# Variants of a minibinder against bacterial gluconolactonase

The target is a bacterial gluconolactonase.

Target sequence: MFYDPVPRIQASVYARLPDELKWQGQDLNEWVAGQPQGNPPRSLLEGPSFGPDGLLYCVDVINGRILRVDARGEFEPLVQYDGWPNGLKFHRDGRIFIADYKHGIMQFDLERREVRPVLERYNIERFKGVNDLFFSQAGDLYFTDQGMTGWQDPTGRLFRLRPDGKLDCLLDCIPSPNGLVMDLDEHALYVAATRANAIWKVPLLRNGQVGKVGTFIQMSGGGGPDGLALDAKGGLCIAHVGLGAIWCMDPLGQPALRIQSPEGLHTTNLAFGGAAGRTLYITESSSASILRVELDVAGKPMYLPAPAAQAL

Starting binder sequence: IDPEQMLDIYQDQVLEEARREGRSLEETEAEIRQFGQFMFGDAANDDFMDFFLRESGFERKYEERQARS

Folding the sequences together gives this model.
């Protein structure tokens, strides 16, 4: 152990997806149609993000659903479509963008309750499996193309889509790129390389090129890092799937706090919210729960107006 | 989410339902394999699924859950 032990705190359950909103096994494909007793309900919560309305949005990957959680912690399905939504982020103008593992970058029209493609290919090549996305304050959209990559085939990619539609492949050598977030100055990206069990730091140069990429945080055990969030002091919070943990780091990348799930071990993703921006909301996908915990620090501002205060 | 973590999450849910409903090990394994095929197609072949089930400790997790009753 290179570092001192860190304090542990436990999150609490904020919301649970009710059984009627879970996959019932009837129409996924022919393999479920013949089951004598029917399949139990299933779900896979991911992609938590607060909208300009101050409410939590998230996705259910296997059901192809986009969900909104009201102030009482109750889920509302907004749309279901043929896709595998994994990440969700708001644009400052209110548009909603989806990282969809099956299709690519999609846009969700809340008024019409429709999902449509924005970007499905890089040149003539389909994406391997788009995982997560992040808007910079400049309006650039960064996203990860993960697929089945790992050290056996470390060809996962990091892209930037500029507001004028220019698409750049910034890296093509990442073993299972996952969650991503920028540092406070937005001069670098942090990218979860799940199969490296590490967070890579990707500097962005003024000429639009990537600087020297390195391992910023080396982790051990579990299933590797998944979702990321940054706090307002520049500390990185990391969902460490398989350990039921969120690691909160100091700005230098040293561990400062462990948040423990009271439920399953698949803490997949996280978002800051609440009235003061100091509540961390966590998707725990094995129990289909949103967890939450109060922190002493607020989240980094996202690419949207400050959310309206509301009691949660 | 990493594709094998999708399988882990689904496995946890299926294992708990198998405990509650008394499903056999064989039925439970078949359900997980069917999900792998649904999500990942040919990439979730028998070699991949055999490896996943062994490394995730599927049989041990099944036996541990059944013993709790």
């Amino acid at each position: 152990m290179f570092y001192d032990p860190v304090p542990r705190i436990q999150a609490s359950v904020y919301a649970r997806l009710p059984d009627e909103l879970k996959w019932q096994g009837q129409d996924l494909n022919e393999w479920v149609a013949g089951q004598p007793q029917g399949n139990p309900p299933r779900s896979l919560l991911e992609g938590p993000s607060f909208g300009p309305d101050g409410l939590l949005y998230c996705v259910d990957v296997i059901n192809g659903r986009i969900l909104r959680v009201d102030a009482r912690g109750e889920f509302e399905p907004l749309v279901q479509y043929d896709g595998w939504p994994n990440g969700l982020k708001f644009h400052r103008d209110g548009r909603i963008f989806i990282a969809d593992y099956k299709h690519g970058i999609m846009q969700f029209d809340l008024e019409r309750r429709e999902v449509r493609p924005v970007l499905e290919r890089y040149n003539i090549e389909r994406f391997k499996g788009v995982n997560d996305l992040f808007f910079s304050q400049a309006g650039d959209l960064y996203f990860t193309d993960q697929g089945m990559t790992g050290w056996q085939d470390p060809t996962g990619r990091l892209f930037r889509l500029r507001p004028d539609g220019k698409l750049d492949c910034l890296l093509d050598c990442i073993p299972s790129p996952n969650g991503l977030v920028m540092d406070l100055d937005e001069h670098a990206l942090y990218v979860a390389a799940t199969r490296a069990n590490a967070i890579w730091k990707v500097p962005l140069l003024r000429n639009g090129q990537v600087g020297k990429v390195g391992t910023f945080i080396q982790m051990s055990g579990g299933g590797g890092p998944d979702g990321l969030a940054l706090d307002a002091k520049g500390g990185l919070c990391i969902a460490h799937v398989g350990l039921g943990a969120i690691w909160c780091m100091d700005p230098l990348g040293q561990p400062a706090l462990r948040i423990q799930s009271p439920e399953g071990l698949h803490t997949t993703n996280l978002a800051f919210g609440g009235a003061a921006g100091r509540t961390l909301y966590i998707t725990e996908s094995s129990s289909a729960s949103i967890l939450r915990v109060e922190l002493d620090v607020a989240g980094k501002p996202m690419y949207l107006p400050a959310p309206a205060a509301q009691a949660l | 989410i990493d594709p094998e973590q999708m399988l882990d999450i689904y496995q946890d849910q299926v294992l708990e339902e198998a405990r509650r409903e008394g499903r056999s090990l064989e039925e439970t394994e078949a359900e997980i394999r069917q999900f792998g095929q649904f999500m990942f197609g040919d990439a979730a072949n028998d070699d991949f699924m055999d490896f996943f089930l062994r490394e995730s400790g599927f049989e041990r997790k099944y036996e541990e859950r059944q013993a709790r009753s």

Every structure and binding outcome described here is a computational prediction, not a measurement.

## Tryptophan in place of Asp2

The binder with tryptophan in place of Asp2 looks like a step backward in predicted binding. Asp2, in the binder's N-terminal loop, hydrogen-bonds to target Ser176, rests against Thr194 and forms a salt bridge with Arg195. The variant cannot be placed reliably on the target, but a bulky, neutral ring is presumably a poor substitute for a small carboxylate among these polar partners. The starting design remains the incumbent, the best design so far.

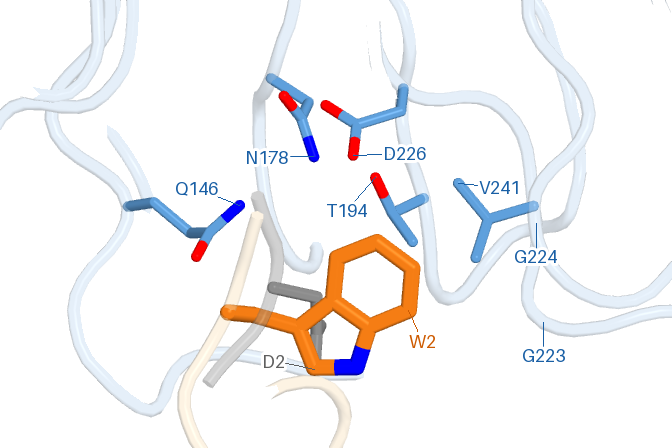
Tryptophan (orange) in place of binder Asp2 (gray), with target residues in blue, including Gln146, Thr194 and Asp226. Dashes in these pictures mark polar contacts in a single prediction; the description keeps to bonds found in a majority of the models.

## Asparagine in place of Asp12

With asparagine in place of Asp12, the design is predicted to bind about as well as the incumbent. Asp12, on the binder's first helix, hydrogen-bonds to target His266 and Ser286, whereas asparagine only grazes His266. Binder Asp8 switches from packing against that histidine to hydrogen-bonding with it, which may offset the loss. The mutation is not kept.

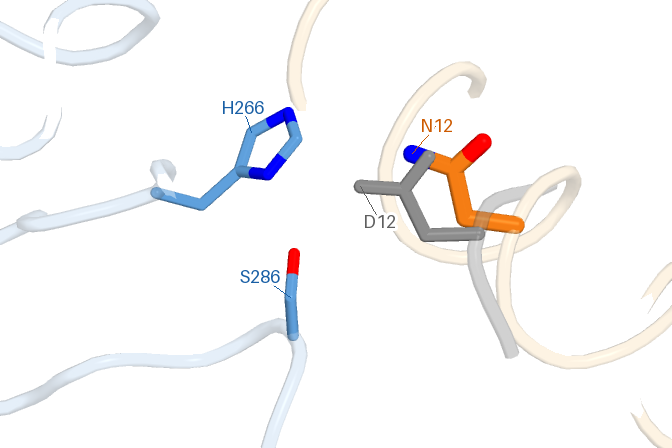
Asparagine in place of binder Asp12, beside target His266 and Ser286.

## Alanine in place of Val14

Putting alanine in place of Val14 should make binding tighter, according to the prediction. Valine on the first helix lies against target Arg42, which alanine scarcely reaches. Reduced contact does not itself explain the gain, although the smaller side chain may leave the long arginine more room. This variant becomes the incumbent.

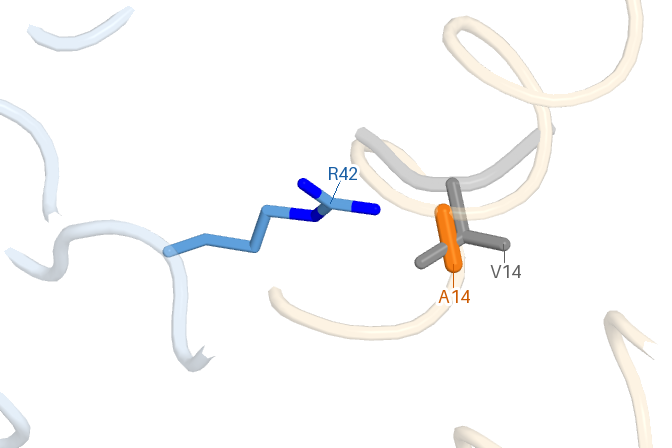
Alanine in place of binder Val14, beside target Arg42.

## Tyrosine in place of Ile1

Tyrosine in place of Ile1 appears highly detrimental to modelled binding. The binder's N-terminal isoleucine nestles against target Leu44, Glu46 and Thr268, while its backbone hydrogen-bonds to Glu46, Asn86, Asn131 and Asp226. No dependable arrangement emerges for the variant; the large ring probably cannot fit without dislodging the terminus from this polar network. The incumbent stands.

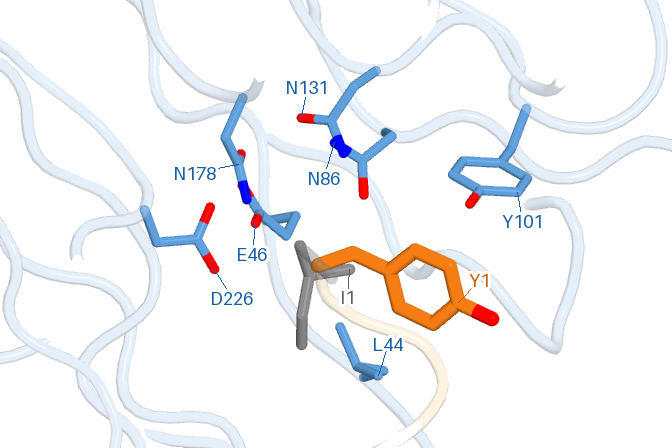
Tyrosine in place of binder Ile1, among target residues including Leu44, Glu46, Asn131 and Asp226.

## Phenylalanine in place of Met39

For phenylalanine in place of Met39, predicted binding is about steady. Methionine on the binder's second helix touches target Ile62 and Trp84, while phenylalanine retains only Trp84. Either hydrophobic side chain seems able to cover the tryptophan adequately. Met39 is retained.

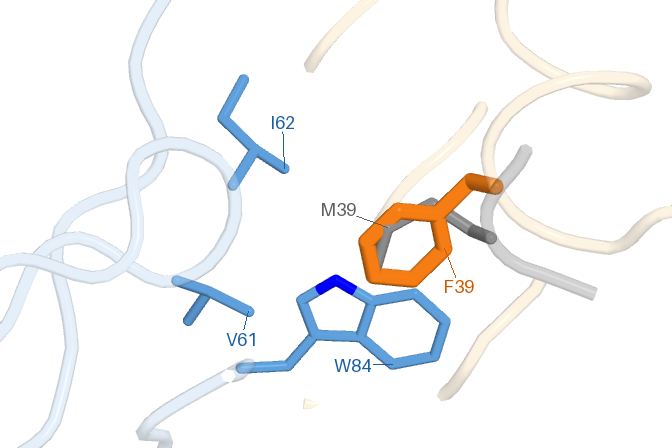
Phenylalanine in place of binder Met39, with target Val61, Ile62 and Trp84.

## Isoleucine in place of Pro3

The variant with isoleucine in place of Pro3 looks roughly equal to the incumbent in computed binding. Proline, at the start of the first helix, sits against target Tyr101 and Met148. Isoleucine keeps Tyr101 and adds a backbone hydrogen bond to target Gln146.

Nearby, binder Glu4 picks up target Met148, binder Met6 reaches target Val61, and binder Gln5 trades packing against target Val241 for a hydrogen bond to the Gly223 backbone. These exchanges apparently cancel, and Pro3 stays.

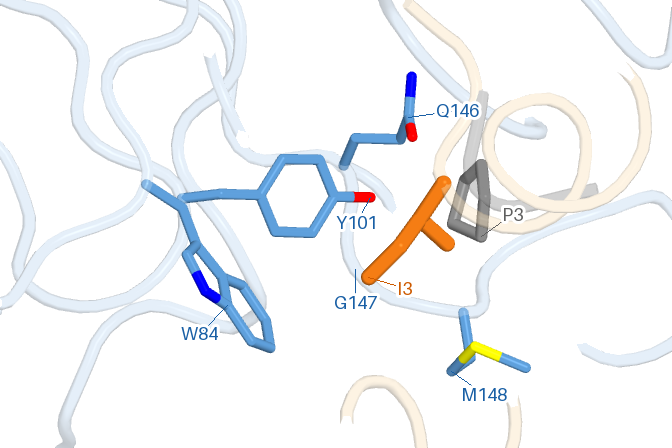
Isoleucine in place of binder Pro3, near target Tyr101, Gln146 and Met148.

## Histidine in place of Ile9

Histidine in place of Ile9 is predicted to make the design bind far worse. From the first helix, isoleucine fits against target Leu44, His266 and Ser285. The variant's position on the target is too uncertain to assign contacts, but a flat, polar imidazole plausibly fails to replace branched hydrocarbon beside the leucine. The incumbent is unchanged.

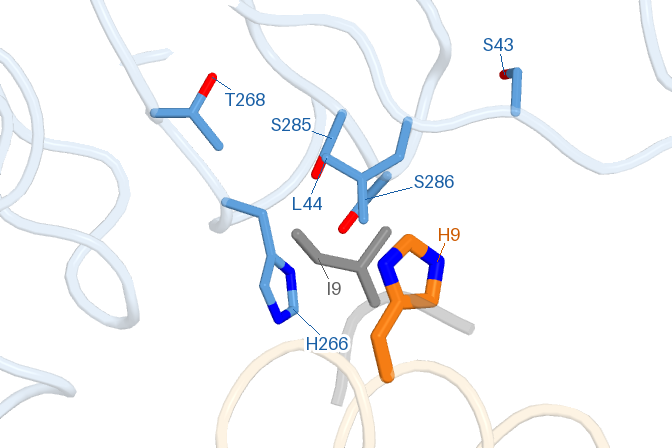
Histidine in place of binder Ile9, near target Leu44, His266 and Ser285.

## Aspartate in place of Glu17

Introducing aspartate in place of Glu17 is expected to make little difference to binding. Glutamate on the first helix both lies along target Arg42 and forms a salt bridge with it. The shorter aspartate keeps just the salt bridge, suggesting that charge matters more here than length. Glu17 remains.

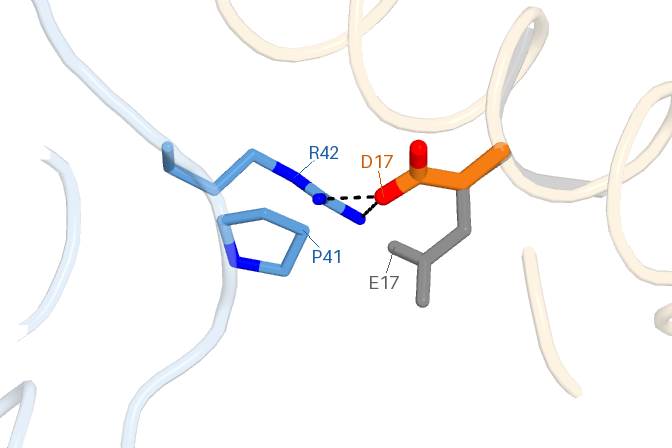
Aspartate in place of binder Glu17, with target Pro41 and Arg42.

## Glutamate in place of Phe38

Glutamate in place of Phe38 appears detrimental to predicted binding. Phenylalanine on the second helix packs against target Trp31 and Trp84, whereas glutamate merely brushes Leu28 and Trp84. A carboxylate is probably a poor partner for these aromatic surfaces. Binder Arg23 no longer lies near the similarly charged target Arg42, but any relief seems insufficient, and the mutation is dropped.

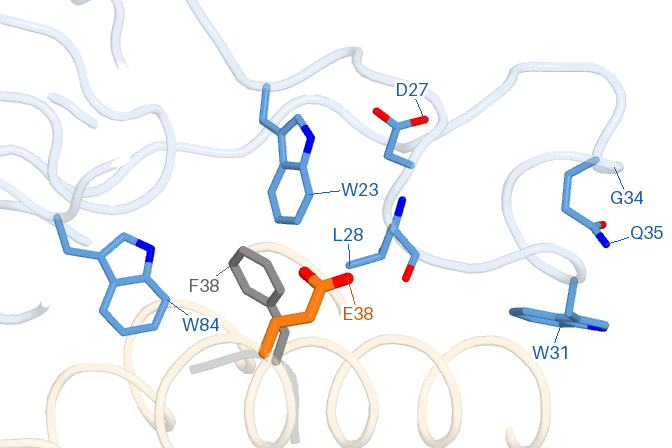
Glutamate in place of binder Phe38, near target Leu28, Trp31 and Trp84.

## Proline in place of Ile1 and arginine in place of Phe38

For proline in place of Ile1 together with arginine in place of Phe38, computed affinity is higher. Proline preserves the packing against target Leu44, Glu46 and Thr268, though its backbone hydrogen-bonds only to Asn131. Arginine gives up target Trp84 but lies against Trp31 and hydrogen-bonds to its backbone, as a long side chain with a polar tip can.

Elsewhere, binder Asp2 shifts its packing from target Thr194 to Gln146, binder Gln5 hydrogen-bonds to the target Gly223 backbone, and binder Phe40 meets target Tyr101. Binder Glu4 loses its salt bridge to target Arg195. Neither mutation can be credited alone, and both pass into the new incumbent.

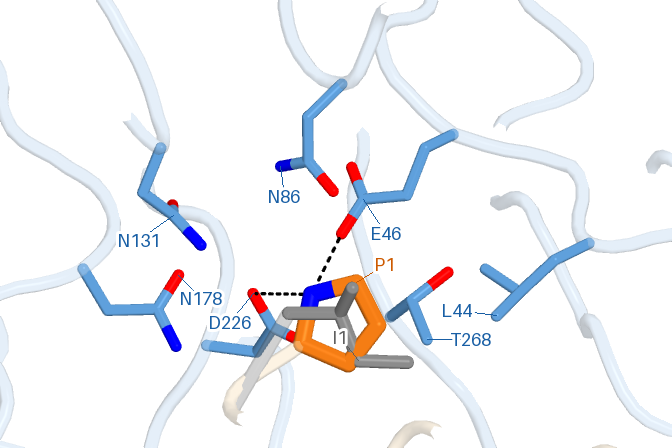
Proline in place of binder Ile1, near target Leu44, Glu46, Asn131 and Thr268.

## Tryptophan in place of Tyr10 and phenylalanine in place of Ala43

The variant with tryptophan in place of Tyr10 and phenylalanine in place of Ala43 looks like a setback for modelled binding. On the first helix, tryptophan keeps tyrosine's contacts with target Arg42 and Ile62 and adds Trp31. Phenylalanine, in a binder loop, touches target Met148 as alanine does.

Binder Glu4 and Arg20 gain salt bridges to target Arg195 and Asp19, respectively, and binder Asp2 returns from target Gln146 to Thr194. However, binder Phe40 loses target Tyr101, and binder Phe48 loses target Met148. The added bulk may displace useful packing, although the mutations' effects cannot be separated. Neither is kept.

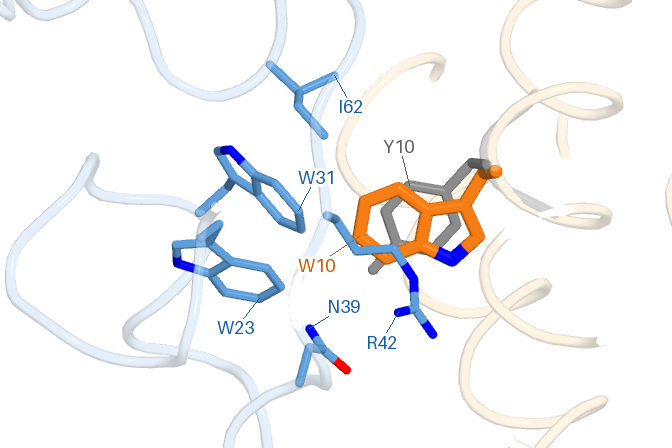
Tryptophan in place of binder Tyr10, near target Trp31, Arg42 and Ile62.

## Tyrosine in place of Glu31

Tyrosine in place of Glu31 is predicted to make the design bind less well. Glutamate on the second helix forms a salt bridge with target Arg42, while neutral tyrosine only skims target Gly38 and Asn39. Binder Met6 and Tyr10 also lose touch with target Tyr101 and Ile62, respectively. The missing charge pair is a likely cause, and Glu31 stays.

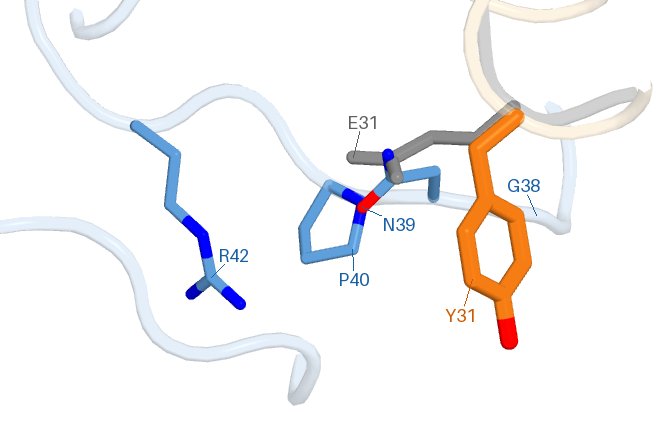
Tyrosine in place of binder Glu31, with target Gly38, Asn39, Pro40 and Arg42.

## Threonine in place of Asp12

Putting threonine in place of Asp12 is expected to tighten binding. Aspartate's hydrogen bonds to target His266 and Ser286 give way to packing against Ser286, which binder Ile9 now also reaches. Binder Asp8 exchanges packing for a hydrogen bond to target His266, and binder Glu4 regains its salt bridge to target Arg195. Binder Gln5 and Gln13 lose hydrogen bonds to the target backbone at Gly223 and Ser285, respectively.

Since asparagine produces the same Asp8 switch without benefit in the starting design, threonine's compact, methyl-bearing side chain may make the difference. This variant becomes the incumbent.

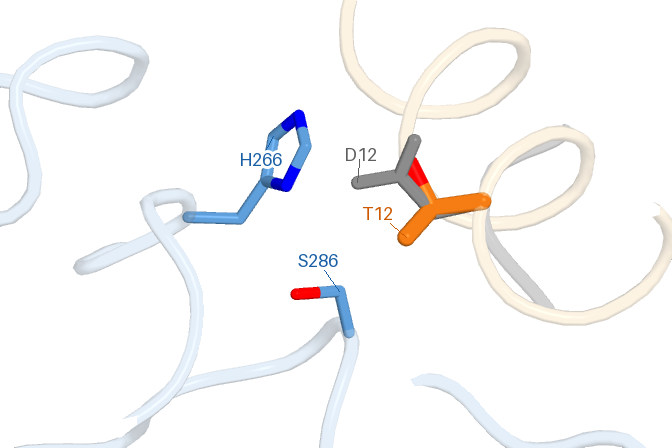
Threonine in place of binder Asp12, beside target His266 and Ser286.

## Tryptophan in place of Glu4

Tryptophan in place of Glu4 appears largely inconsequential for predicted binding. On the first helix, glutamate's salt bridge with target Arg195 is reduced to a glancing contact. That bridge seems dispensable, perhaps because binder Asp2 also pairs with the arginine. The incumbent keeps Glu4.

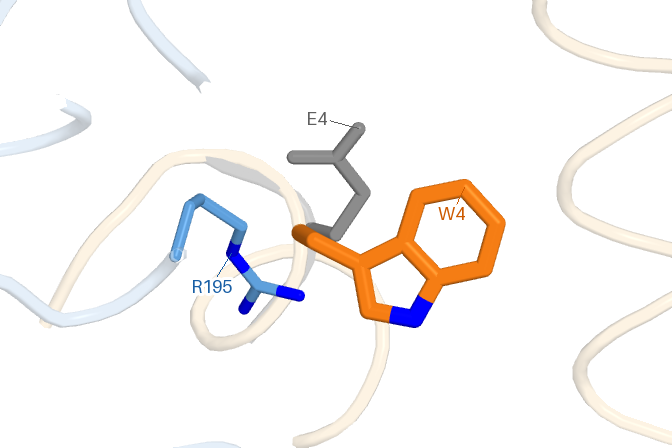
Tryptophan in place of binder Glu4, beside target Arg195.

## Aspartate in place of Pro1

For aspartate in place of Pro1, predicted affinity is lower. Aspartate retains contact with target Glu46 and Thr268, and its backbone hydrogen-bonds to Glu46 and Asn86 as well as Asn131. Yet it loses proline's contact with target Leu44 and brings negative charge close to Glu46 and Asp226. Repulsion and lost packing probably outweigh the added hydrogen bonds, and Pro1 is retained.

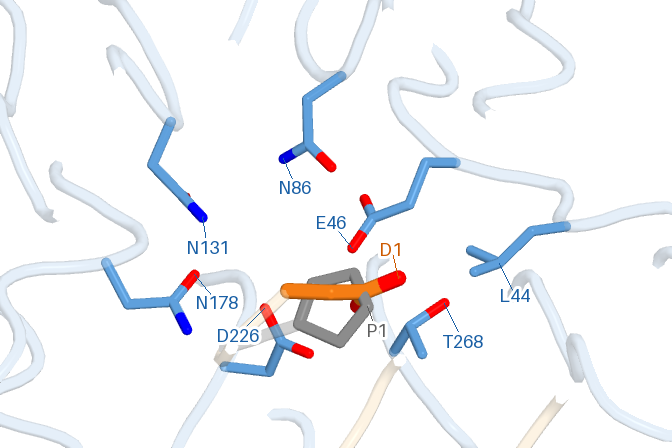
Aspartate in place of binder Pro1, near target Leu44, Glu46 and Asp226.

## The best design and what the predictions favor

The best design carries proline in place of Ile1, threonine in place of Asp12, alanine in place of Val14 and arginine in place of Phe38. Its predicted binding is far better than that of the starting design, and its interface is modelled with confidence.

Final binder sequence: PDPEQMLDIYQTQALEEARREGRSLEETEAEIRQFGQRMFGDAANDDFMDFFLRESGFERKYEERQARS

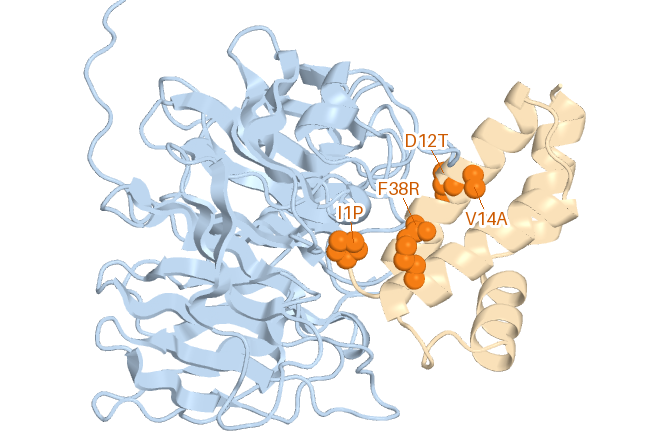
The final complex, with the target in pale blue, the binder in pale orange and side chains that differ from the start as orange spheres.

The predictions favor a binder anchored by its N-terminus and first helix. Position 1 suits a compact, nonpolar side chain against target Leu44, Glu46 and Thr268. Position 2 suits a small acid facing target Ser176 and Arg195, and position 9 a branched hydrophobic residue against target Leu44 and His266. Threonine is preferred at position 12 and alanine at position 14.

Farther along the binder, acids at positions 17 and 31 complement target Arg42, and methionine or phenylalanine at position 39 covers target Trp84. Position 38 appears to need a side chain able to lie along aromatic surface or donate hydrogen bonds. Arginine, which bonds to target Gln24 in the final model, is supported only alongside Pro1. Binder positions 3 and 4 tolerate the replacements tried.

The predictions disfavor large rings at positions 1 and 2, histidine at 9, acids at 1 and 38, tyrosine at 31, and the joint enlargement of positions 10 and 43.